# A nanobody against a VapC family toxin

How does a binder hold a surface where greasy side chains lie beside exposed backbone and acidic groups? It must cover the nonpolar part while replacing the hydrogen bonds that water gives the polar parts. That is the problem posed by this site on a Lautropia VapC family toxin, from a type II toxin-antitoxin system.

Target sequence: MNILCDTHVLLWFLDGQTRRFPAETLGLLMDEGNTLHYSDASIWEIAIKFKQKRPDFPYDPQHTVDALNDQEFLQVPIRLRHILETMKLPAVHGDPFDRLLLAQARADGFLLLTADRRILQYQDVLVRAV

Starting nanobody: EVQLVESGGGLVQAGGSLRLFCAASGFTSGYLFSAWLRQAPGKRREWVALIWRNGNISYADSVKDRFTISRDNAKNTVSLQMNSLKPEDTAIYFCARFRRRRMSLWGQGTQVTVSS

Structure prediction before any mutation:
């Protein structure tokens, strides 16, 4: 299946932050039958946070993209259809990056793998919490 | 070409211990993590323990607190200490190295049999 990973899931997997992943989630990420994807929205979020130069966020956006491509994650560019899909989402979720990821998953038929369990409330989107 | 060779399997009574070894030749880079997996008769292959390049470790819930993965970079080996073994741990155990979303290198496996 086609899996879209949210920003935290991408960083946790690449960084080996193993306490964040149940065994079933690691199984999904390692299954060769699954195609893993990252969104330009996640790279933008990483770039914003990295520019703030916080010691707790050392993730260079170019290095992250290089690592994702080396692990054969496929890029999902932001398209107008994704932006317009955000208008169909309930107003309960305020983070624009999370809203755009959800909209991309909905519009393009991804399973969204996310750190935020509150996203499970969206019944018409294939969502799995970490 | 790179080869992985598992060793240390065998027959052991329930409650006993075994230590598995995985030796690798010729490979020095590119893997995200090293893994132990197992396949019981009639079951799908499942991961058991992972050790990431940065040294962080993951265990499957079924083996947590009983199994310990370790790595010796100087000898290019990965080992799995298996304590408090149960009959349900009976399986062929494989070591692997993960690159590019998939296990890119596999050993031939070593049999572990736990008698009641």
């Amino acid at each position: 299946m086609n899996i879209l990973c949210d920003t935290h899931v991408l960083l946790w997997f690449l960084d080996g932050q193993t306490r964040r992943f149940p065994a079933e989630t690691l199984g999904l990420l390692m299954d060769e039958g699954n195609t893993l994807h990252y969104s330009d929205a996640s790279i933008w979020e990483i770039a914003i946070k990295f520019k703030q130069k916080r010691p707790d966020f050392p993730y260079d956006p170019q290095h992250t993209v290089d690592a994702l491509n080396d692990q054969e994650f496929l890029q999902v560019p932001i398209r107008l259809r994704h932006i317009l899909e955000t208008m169909k989402l309930p107003a309960v979720h305020g983070d624009p990056f999370d809203r755009l990821l959800l909209a991309q998953a909905r519009a393009d038929g991804f399973l969204l793998l996310t750190a935020d369990r509150r996203i499970l409330q969206y019944q018409d989107v294939l969502v799995r919490a970490v | 070409e790179v080869q992985l060779v598992e060793s240390g399997g065998g027959l052991v009574q329930a409650g006993g211990s075994l230590r598995l070894f995985c030796a690798a030749s010729g490979f020095t880079s590119g893997y995200l993590f090293s893994a132990w997996l197992r396949q019981a008769p009639g079951k799908r292959r499942e991961w058991v323990a992972l050790i990431w390049r940065n040294g962080n470790i993951s265990y499957a819930d079924s083996v947590k607190d009983r199994f310990t993965i370790s790595r010796d970079n100087a000898k290019n080996t990965v080992s799995l200490q298996m304590n408090s073994l149960k009959p349900e741990d009976t399986a062929i155990y494989f070591c692997a190295r993960f690159r590019r979303r998939r296990m890119s290198l596999w050993g031939q496996g070593t049999q572990v049999t736990v008698s009641s």

All structures and binding effects here are model predictions, and experiments might show otherwise. Numbering runs sequentially along each chain, without an antibody numbering scheme.

At the start, the binder's Leu32, Phe33, Trp47, Leu50, Trp52 and Phe98 cover a helical patch around the target's Phe13 and Met30. The CDR2 loop follows target residues Asp15 to Thr18, while the arginine-rich CDR3 reaches toward the target's Glu32, Gln71 and Glu72. Each step edits the binder and is compared with the incumbent, the best design so far.

## The CDR2 and CDR3 flanks

Step 1. What happens with L50F in CDR2 and R102Y in CDR3?

Result: The pair is expected to reduce affinity sharply. In the incumbent, Leu50 rests on the target's Met30 and Arg102 on its Glu32. The variant has no reliable placement, so its contacts are unknown. Crowding near the methionine or loss of positive charge beside the glutamate could be responsible.

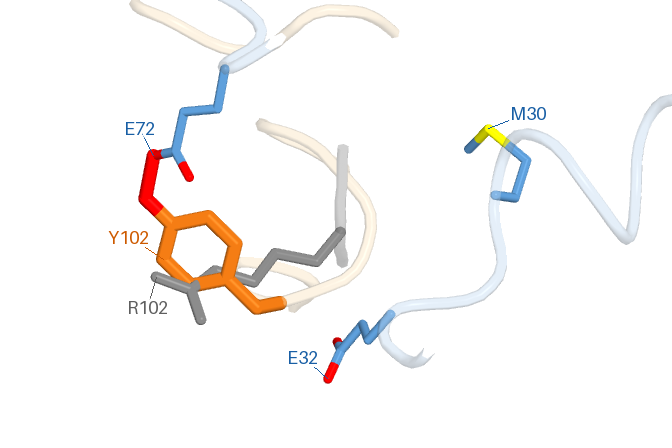
R102Y near the target's Met30, Glu32 and Glu72, with the old side chain gray, the new one orange and target residues blue. Each close-up shows one of several predicted models, with close polar atoms joined by dashes; only those that persist from model to model count as bonds in the text.

Step 2. How do N56D in CDR2 and R100S in CDR3 fare?

Result: They are expected to reduce affinity greatly, and the model cannot place the variant with confidence. Asn56 hydrogen-bonds to the target's Gly16 backbone, and Arg100 lies against its Glu72. Aspartate lacks asparagine's side-chain hydrogen-bond donor, and both edits make the binder more negative at an acidic site, which may be unfavorable.

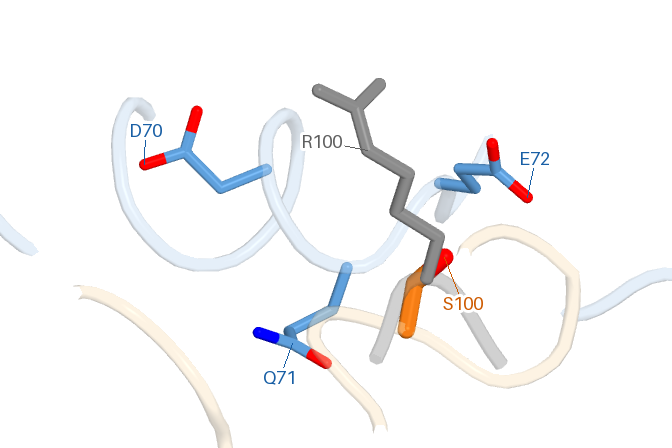
R100S beside the target's Asp70, Gln71 and Glu72.

Step 3. What about W52Y in CDR2 with R100G in CDR3?

Result: These edits are expected to enhance affinity greatly, and the variant becomes the incumbent. Trp52 packs against the target's Phe13, Gly16 and Thr18. Tyr52 keeps the Gly16 and Thr18 contacts and hydrogen-bonds to the Phe13 backbone, so its hydroxyl plausibly suits this border between nonpolar and polar surface. Gly100 gives up the contact with the target's Glu72 but retains the main-chain bond to Gln71, which needs no side chain. Neither edit can be credited alone.

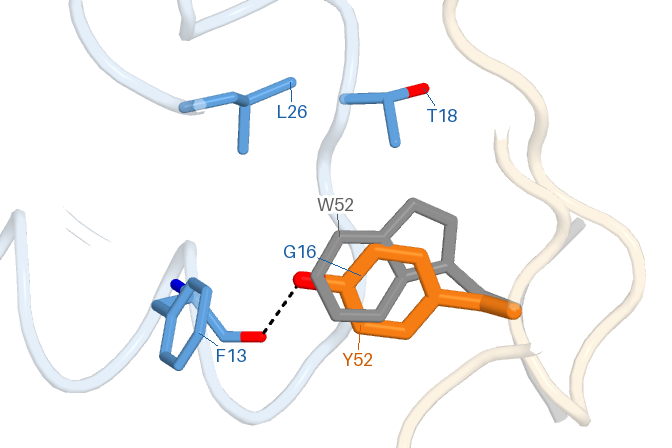
W52Y among the target's Phe13, Gly16, Thr18 and Leu26.

## Around the target's Gly16 loop and Gln71

Step 4. Where do L32V in CDR1 and R99S in CDR3 lead?

Result: Together they are expected to reduce affinity by a wide margin, with no dependable binding arrangement. Leu32 touches the target's Phe13 and Gln71, whereas Arg99 only grazes Gln71. The shorter valine may fall short of the patch, though the lost arginine charge could also matter.

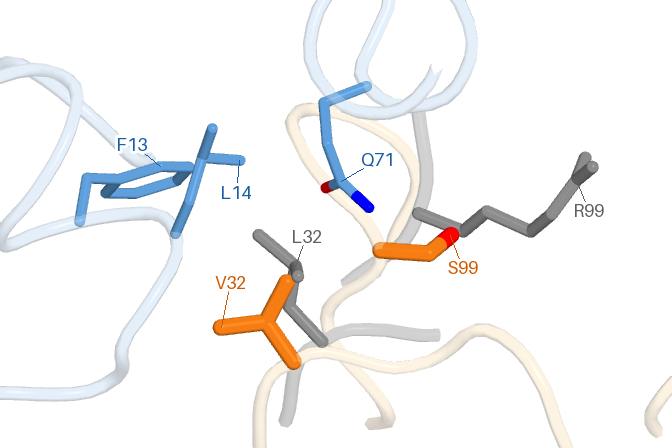
L32V and R99S with the target's Phe13, Leu14 and Gln71.

Step 5. What follows from N56D and I57M, neighbors in CDR2?

Result: The model expects them to reduce affinity steeply and leaves the docking uncertain. The binder's Ile57 bonds to the target's Thr18 through its main chain, which methionine could also do. Suspicion therefore leans toward Asp56, whose carboxylate cannot donate a hydrogen bond to the target's Gly16, but that edit is not isolated.

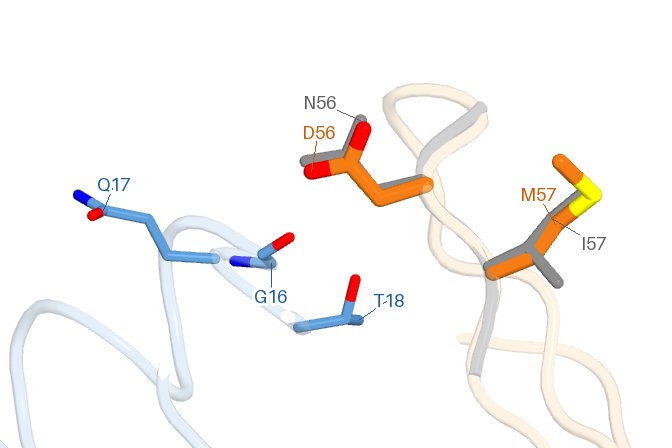
N56D and I57M overlaid on the incumbent's pose, by the target's Gly16, Gln17 and Thr18.

Step 6. Suppose F33M in CDR1 joins N56Q and I57S in CDR2?

Result: The trio is expected to reduce affinity heavily, and no trustworthy complex emerges. Phe33 spans the target's Phe13 and Met30, and flexible methionine may fill that space less well than a flat ring. Gln56 keeps an amide but extends it, perhaps overshooting the target's Gly16. Ser57 also removes a branched side chain next to the bond with Thr18.

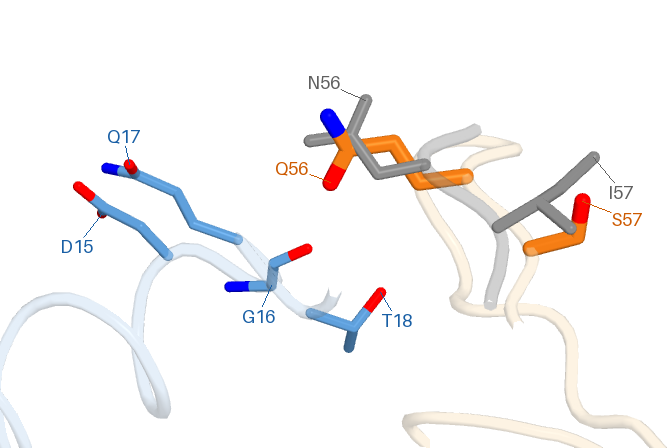
N56Q and I57S near the target's Asp15, Gly16, Gln17 and Thr18.

Step 7. What is the effect of I57L in CDR2 with R101W in CDR3?

Result: This combination is expected to reduce affinity drastically, leaving the binder's position unresolved. Arg101 hydrogen-bonds to the backbone of the target's Asn34, Gln71 and Glu72. A rigid indole is unlikely to match arginine's reach and multiple donors. Leu57, facing the target's Thr18, is a milder change but cannot be cleared.

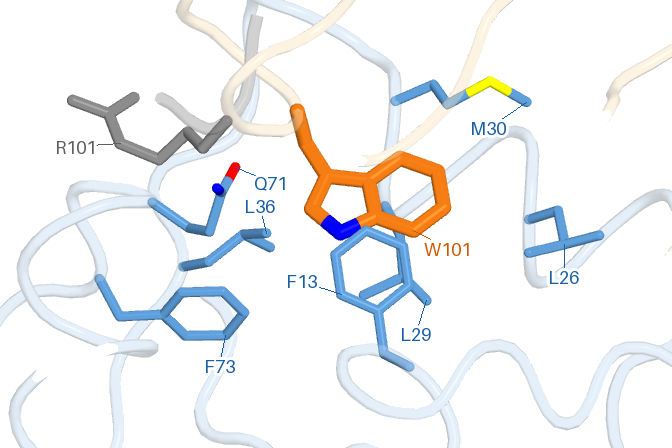
R101W overlaid on the incumbent's pose, among the target's Phe13, Leu26, Leu29, Met30, Leu36, Gln71 and Phe73.

Step 8. How does the design respond to L50R and N56G in CDR2, plus G100S in CDR3?

Result: The edits are expected to reduce affinity severely, and the predicted placement is unreliable. Arg50 puts a charge where leucine covers the target's Met30. Gly56 deletes the amide that bonds to the target's Gly16, and Ser100 may alter the turn by its Gln71. Any of these could contribute.

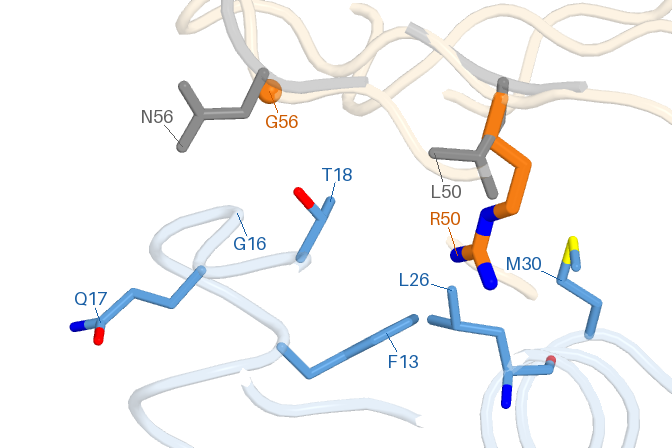
L50R and N56G overlaid on the incumbent's pose, with the target's Phe13, Gly16, Gln17, Thr18, Leu26 and Met30.

Step 9. And N56Q and S58N in CDR2, with G100A in CDR3?

Result: These are expected to reduce affinity substantially, with no convincing fit. Each lengthens a residue that meets the target: Asn56 at Gly16, Ser58 at Thr18 and Gly100 at Gln71. Spacing may be the issue, although position 100 holds arginine in the starting complex, so simple lack of room there is a poor explanation.

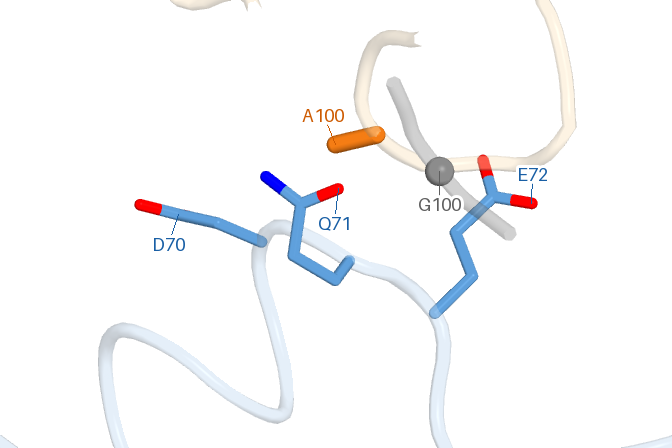
G100A overlaid on the incumbent's pose, beside the target's Asp70, Gln71 and Glu72.

Step 10. What comes of Y52F in CDR2 with R99W and G100L in CDR3?

Result: The set is expected to reduce affinity strongly, and the model settles on no clear complex. Phe52 lacks the hydroxyl available for bonding to the target's Phe13 backbone. Trp99 and Leu100 meanwhile bring greasy bulk to the polar surface around its Gln71, so the hydroxyl's value cannot be read separately.

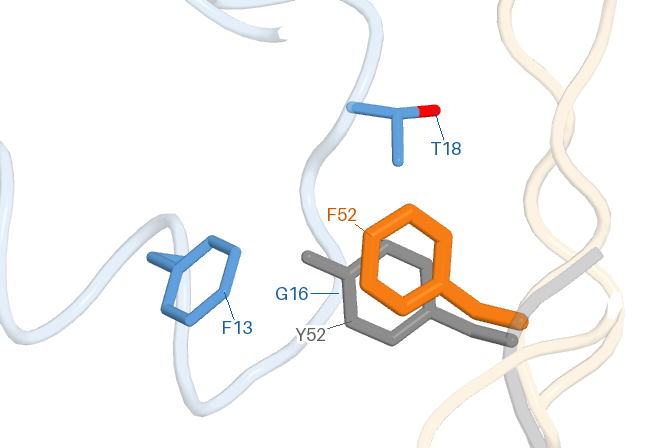
Y52F with the target's Phe13, Gly16 and Thr18.

## The Phe13 and Met30 patch and its margins

Step 11. How do F33R in CDR1 and Y59V in CDR2 compare?

Result: They are expected to reduce affinity considerably, and the variant's orientation is uncertain. Tyr59 only brushes the target's Ala23, while Phe33 sits on its Phe13 and Met30. The cost of burying arginine's charge on that nonpolar patch seems the likelier cause.

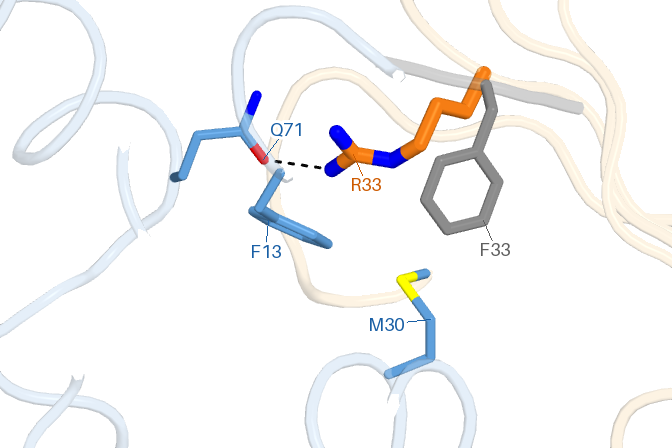
F33R by the target's Phe13, Met30 and Gln71.

Step 12. What do I57T and Y59W, both in CDR2, bring?

Result: They are expected to enhance affinity, and both pass into the new incumbent. Thr57 preserves the main-chain bond to the target's Thr18, and Trp59 skims its Ala23 just as tyrosine does. These unchanged contacts do not explain the gain. Threonine does share isoleucine's branching near the backbone, unlike the methionine, serine and leucine tried here, which may help maintain the strand's shape.

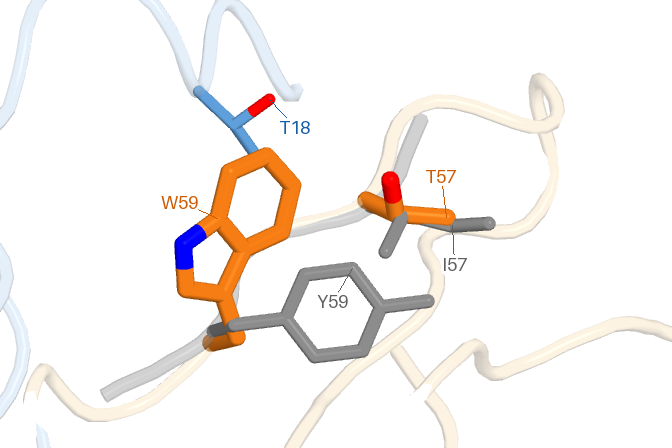
I57T and Y59W with the target's Thr18.

Step 13. What if W59Y in CDR2 accompanies F98Y and M103F in CDR3?

Result: The three are expected to enhance affinity, and all are carried forward. Tyr98 keeps phenylalanine's packing on the target's Phe13 and Met30 and adds a hydrogen bond to its Leu29 backbone. Phe103 takes over methionine's contact with the target's Met30, while the restored Tyr59 remains peripheral.

Nearby, the binder's Arg99 gains a salt bridge to the target's Asp70, and Arg101 gains a bond to the Glu72 backbone while losing one to Asn34. As at position 52, a tyrosine combines packing with a backbone bond, a plausible but unisolated source of the benefit.

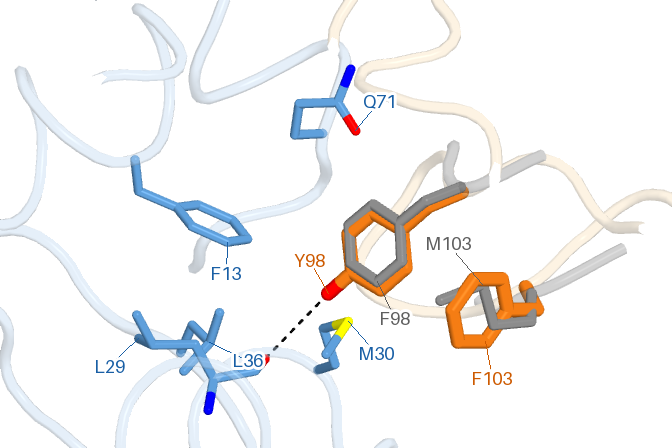
F98Y and M103F among the target's Phe13, Leu29, Met30, Leu36 and Gln71.

Step 14. Where do L50V and S58V in CDR2, with F103N in CDR3, leave the design?

Result: They are expected to reduce affinity, so the incumbent stays. Val50 shifts from the target's Met30 to Leu26, and Val58 adds Ala23 and Leu26 to its Thr18 contact. Asn103 leaves Met30 and scarcely reaches Glu72. The binder's Tyr52 and Tyr98 both stop packing on the target's Phe13, and Tyr98 loses its Leu29 bond. New contacts at the margins apparently fail to repay the losses at the center.

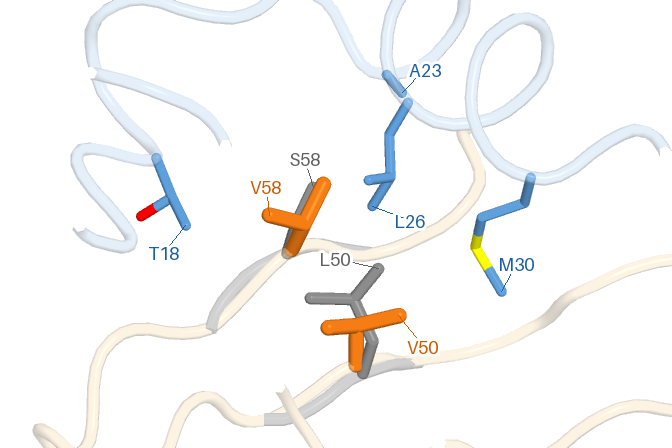
S58V and L50V near the target's Thr18, Ala23, Leu26 and Met30.

## The acidic edges

Step 15. What results from N54Y in CDR2 and R102K in CDR3?

Result: The pair is expected to reduce affinity sharply, and no firm docking is found. Asn54 bonds to the target's Asp15 backbone, a short-range job for which tyrosine may be too large. Arg102 lies on the target's Glu32 and forms a salt bridge with Glu72. Lysine keeps the charge but lacks the broad guanidinium group that may help it meet both.

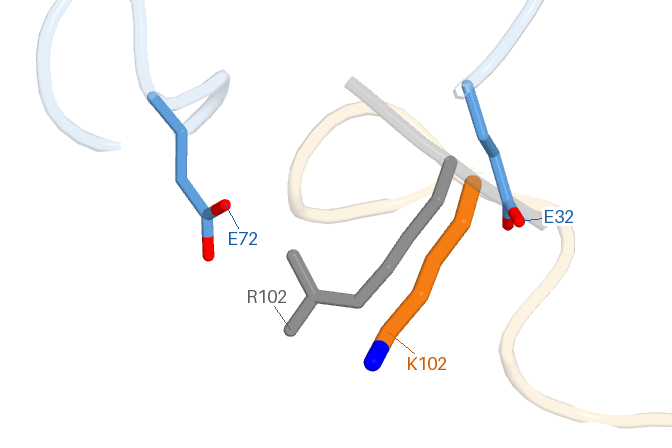
R102K with the target's Glu32 and Glu72.

Step 16. How do Y52Q in CDR2 and R101K and F103I in CDR3 turn out?

Result: They are expected to reduce affinity greatly, with the variant's placement in doubt. Gln52 removes the ring over the target's Phe13, Gly16 and Thr18. Lys101 may not reproduce arginine's fit against its Leu36 and Glu72, and Ile103 changes the shape that meets Met30. Their separate effects are unknown.

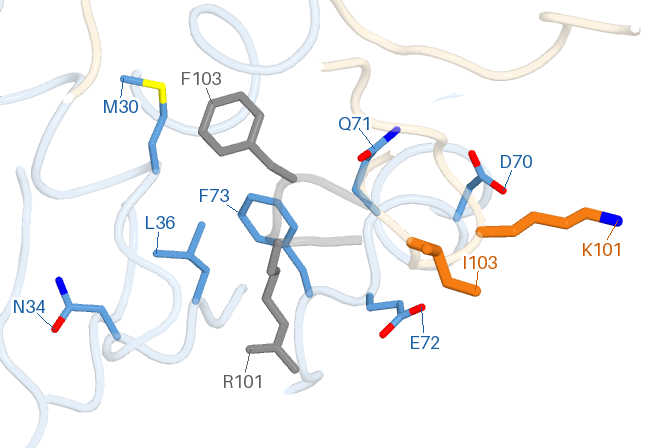
R101K and F103I overlaid on the incumbent's pose, with the target's Met30, Asn34, Leu36, Asp70, Gln71, Glu72 and Phe73.

## The whole interface

The best design is the one from step 13, carrying W52Y, I57T, F98Y, R100G and M103F. It has a confidently modelled interface and is expected to enhance affinity greatly over the start.

Final nanobody: EVQLVESGGGLVQAGGSLRLFCAASGFTSGYLFSAWLRQAPGKRREWVALIYRNGNTSYADSVKDRFTISRDNAKNTVSLQMNSLKPEDTAIYFCARYRGRRFSLWGQGTQVTVSS

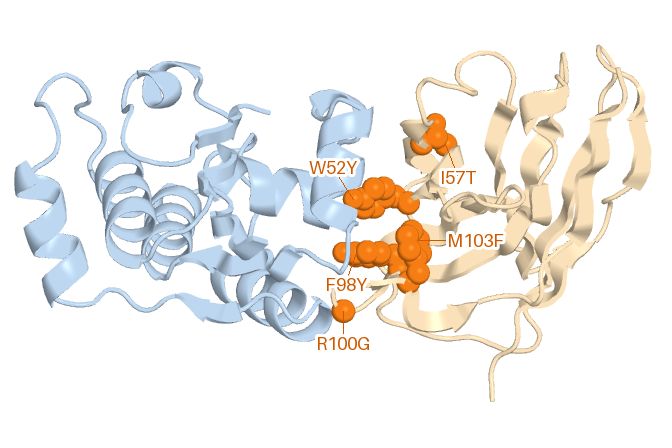
The final complex, with the target pale blue, the binder pale orange and side chains that differ from the start as orange spheres.

What, then, does this target want? The predictions favor nonpolar cover for its Phe13 and Met30, supplied by the binder's Leu32, Phe33, Trp47, Leu50 and Phe103. At the border of that patch they favor tyrosines at 52 and 98, which pack while bonding to the target's Phe13 and Leu29 backbone.

Along the target's Asp15 to Thr18 stretch, they favor short polar residues: the binder's Asn54, Asn56, Thr57 and Ser58. In CDR3 they favor Gly100 with its main-chain bond to the target's Gln71, flanked by Arg99, Arg101 and Arg102 facing Asp70, Glu72 and Glu32.

The predictions argue against putting charge on the nonpolar patch, shrinking the side chains that cover it, or replacing those asparagines and arginines, even with close relatives. Since every step combines edits, these preferences are inferences from groups of changes.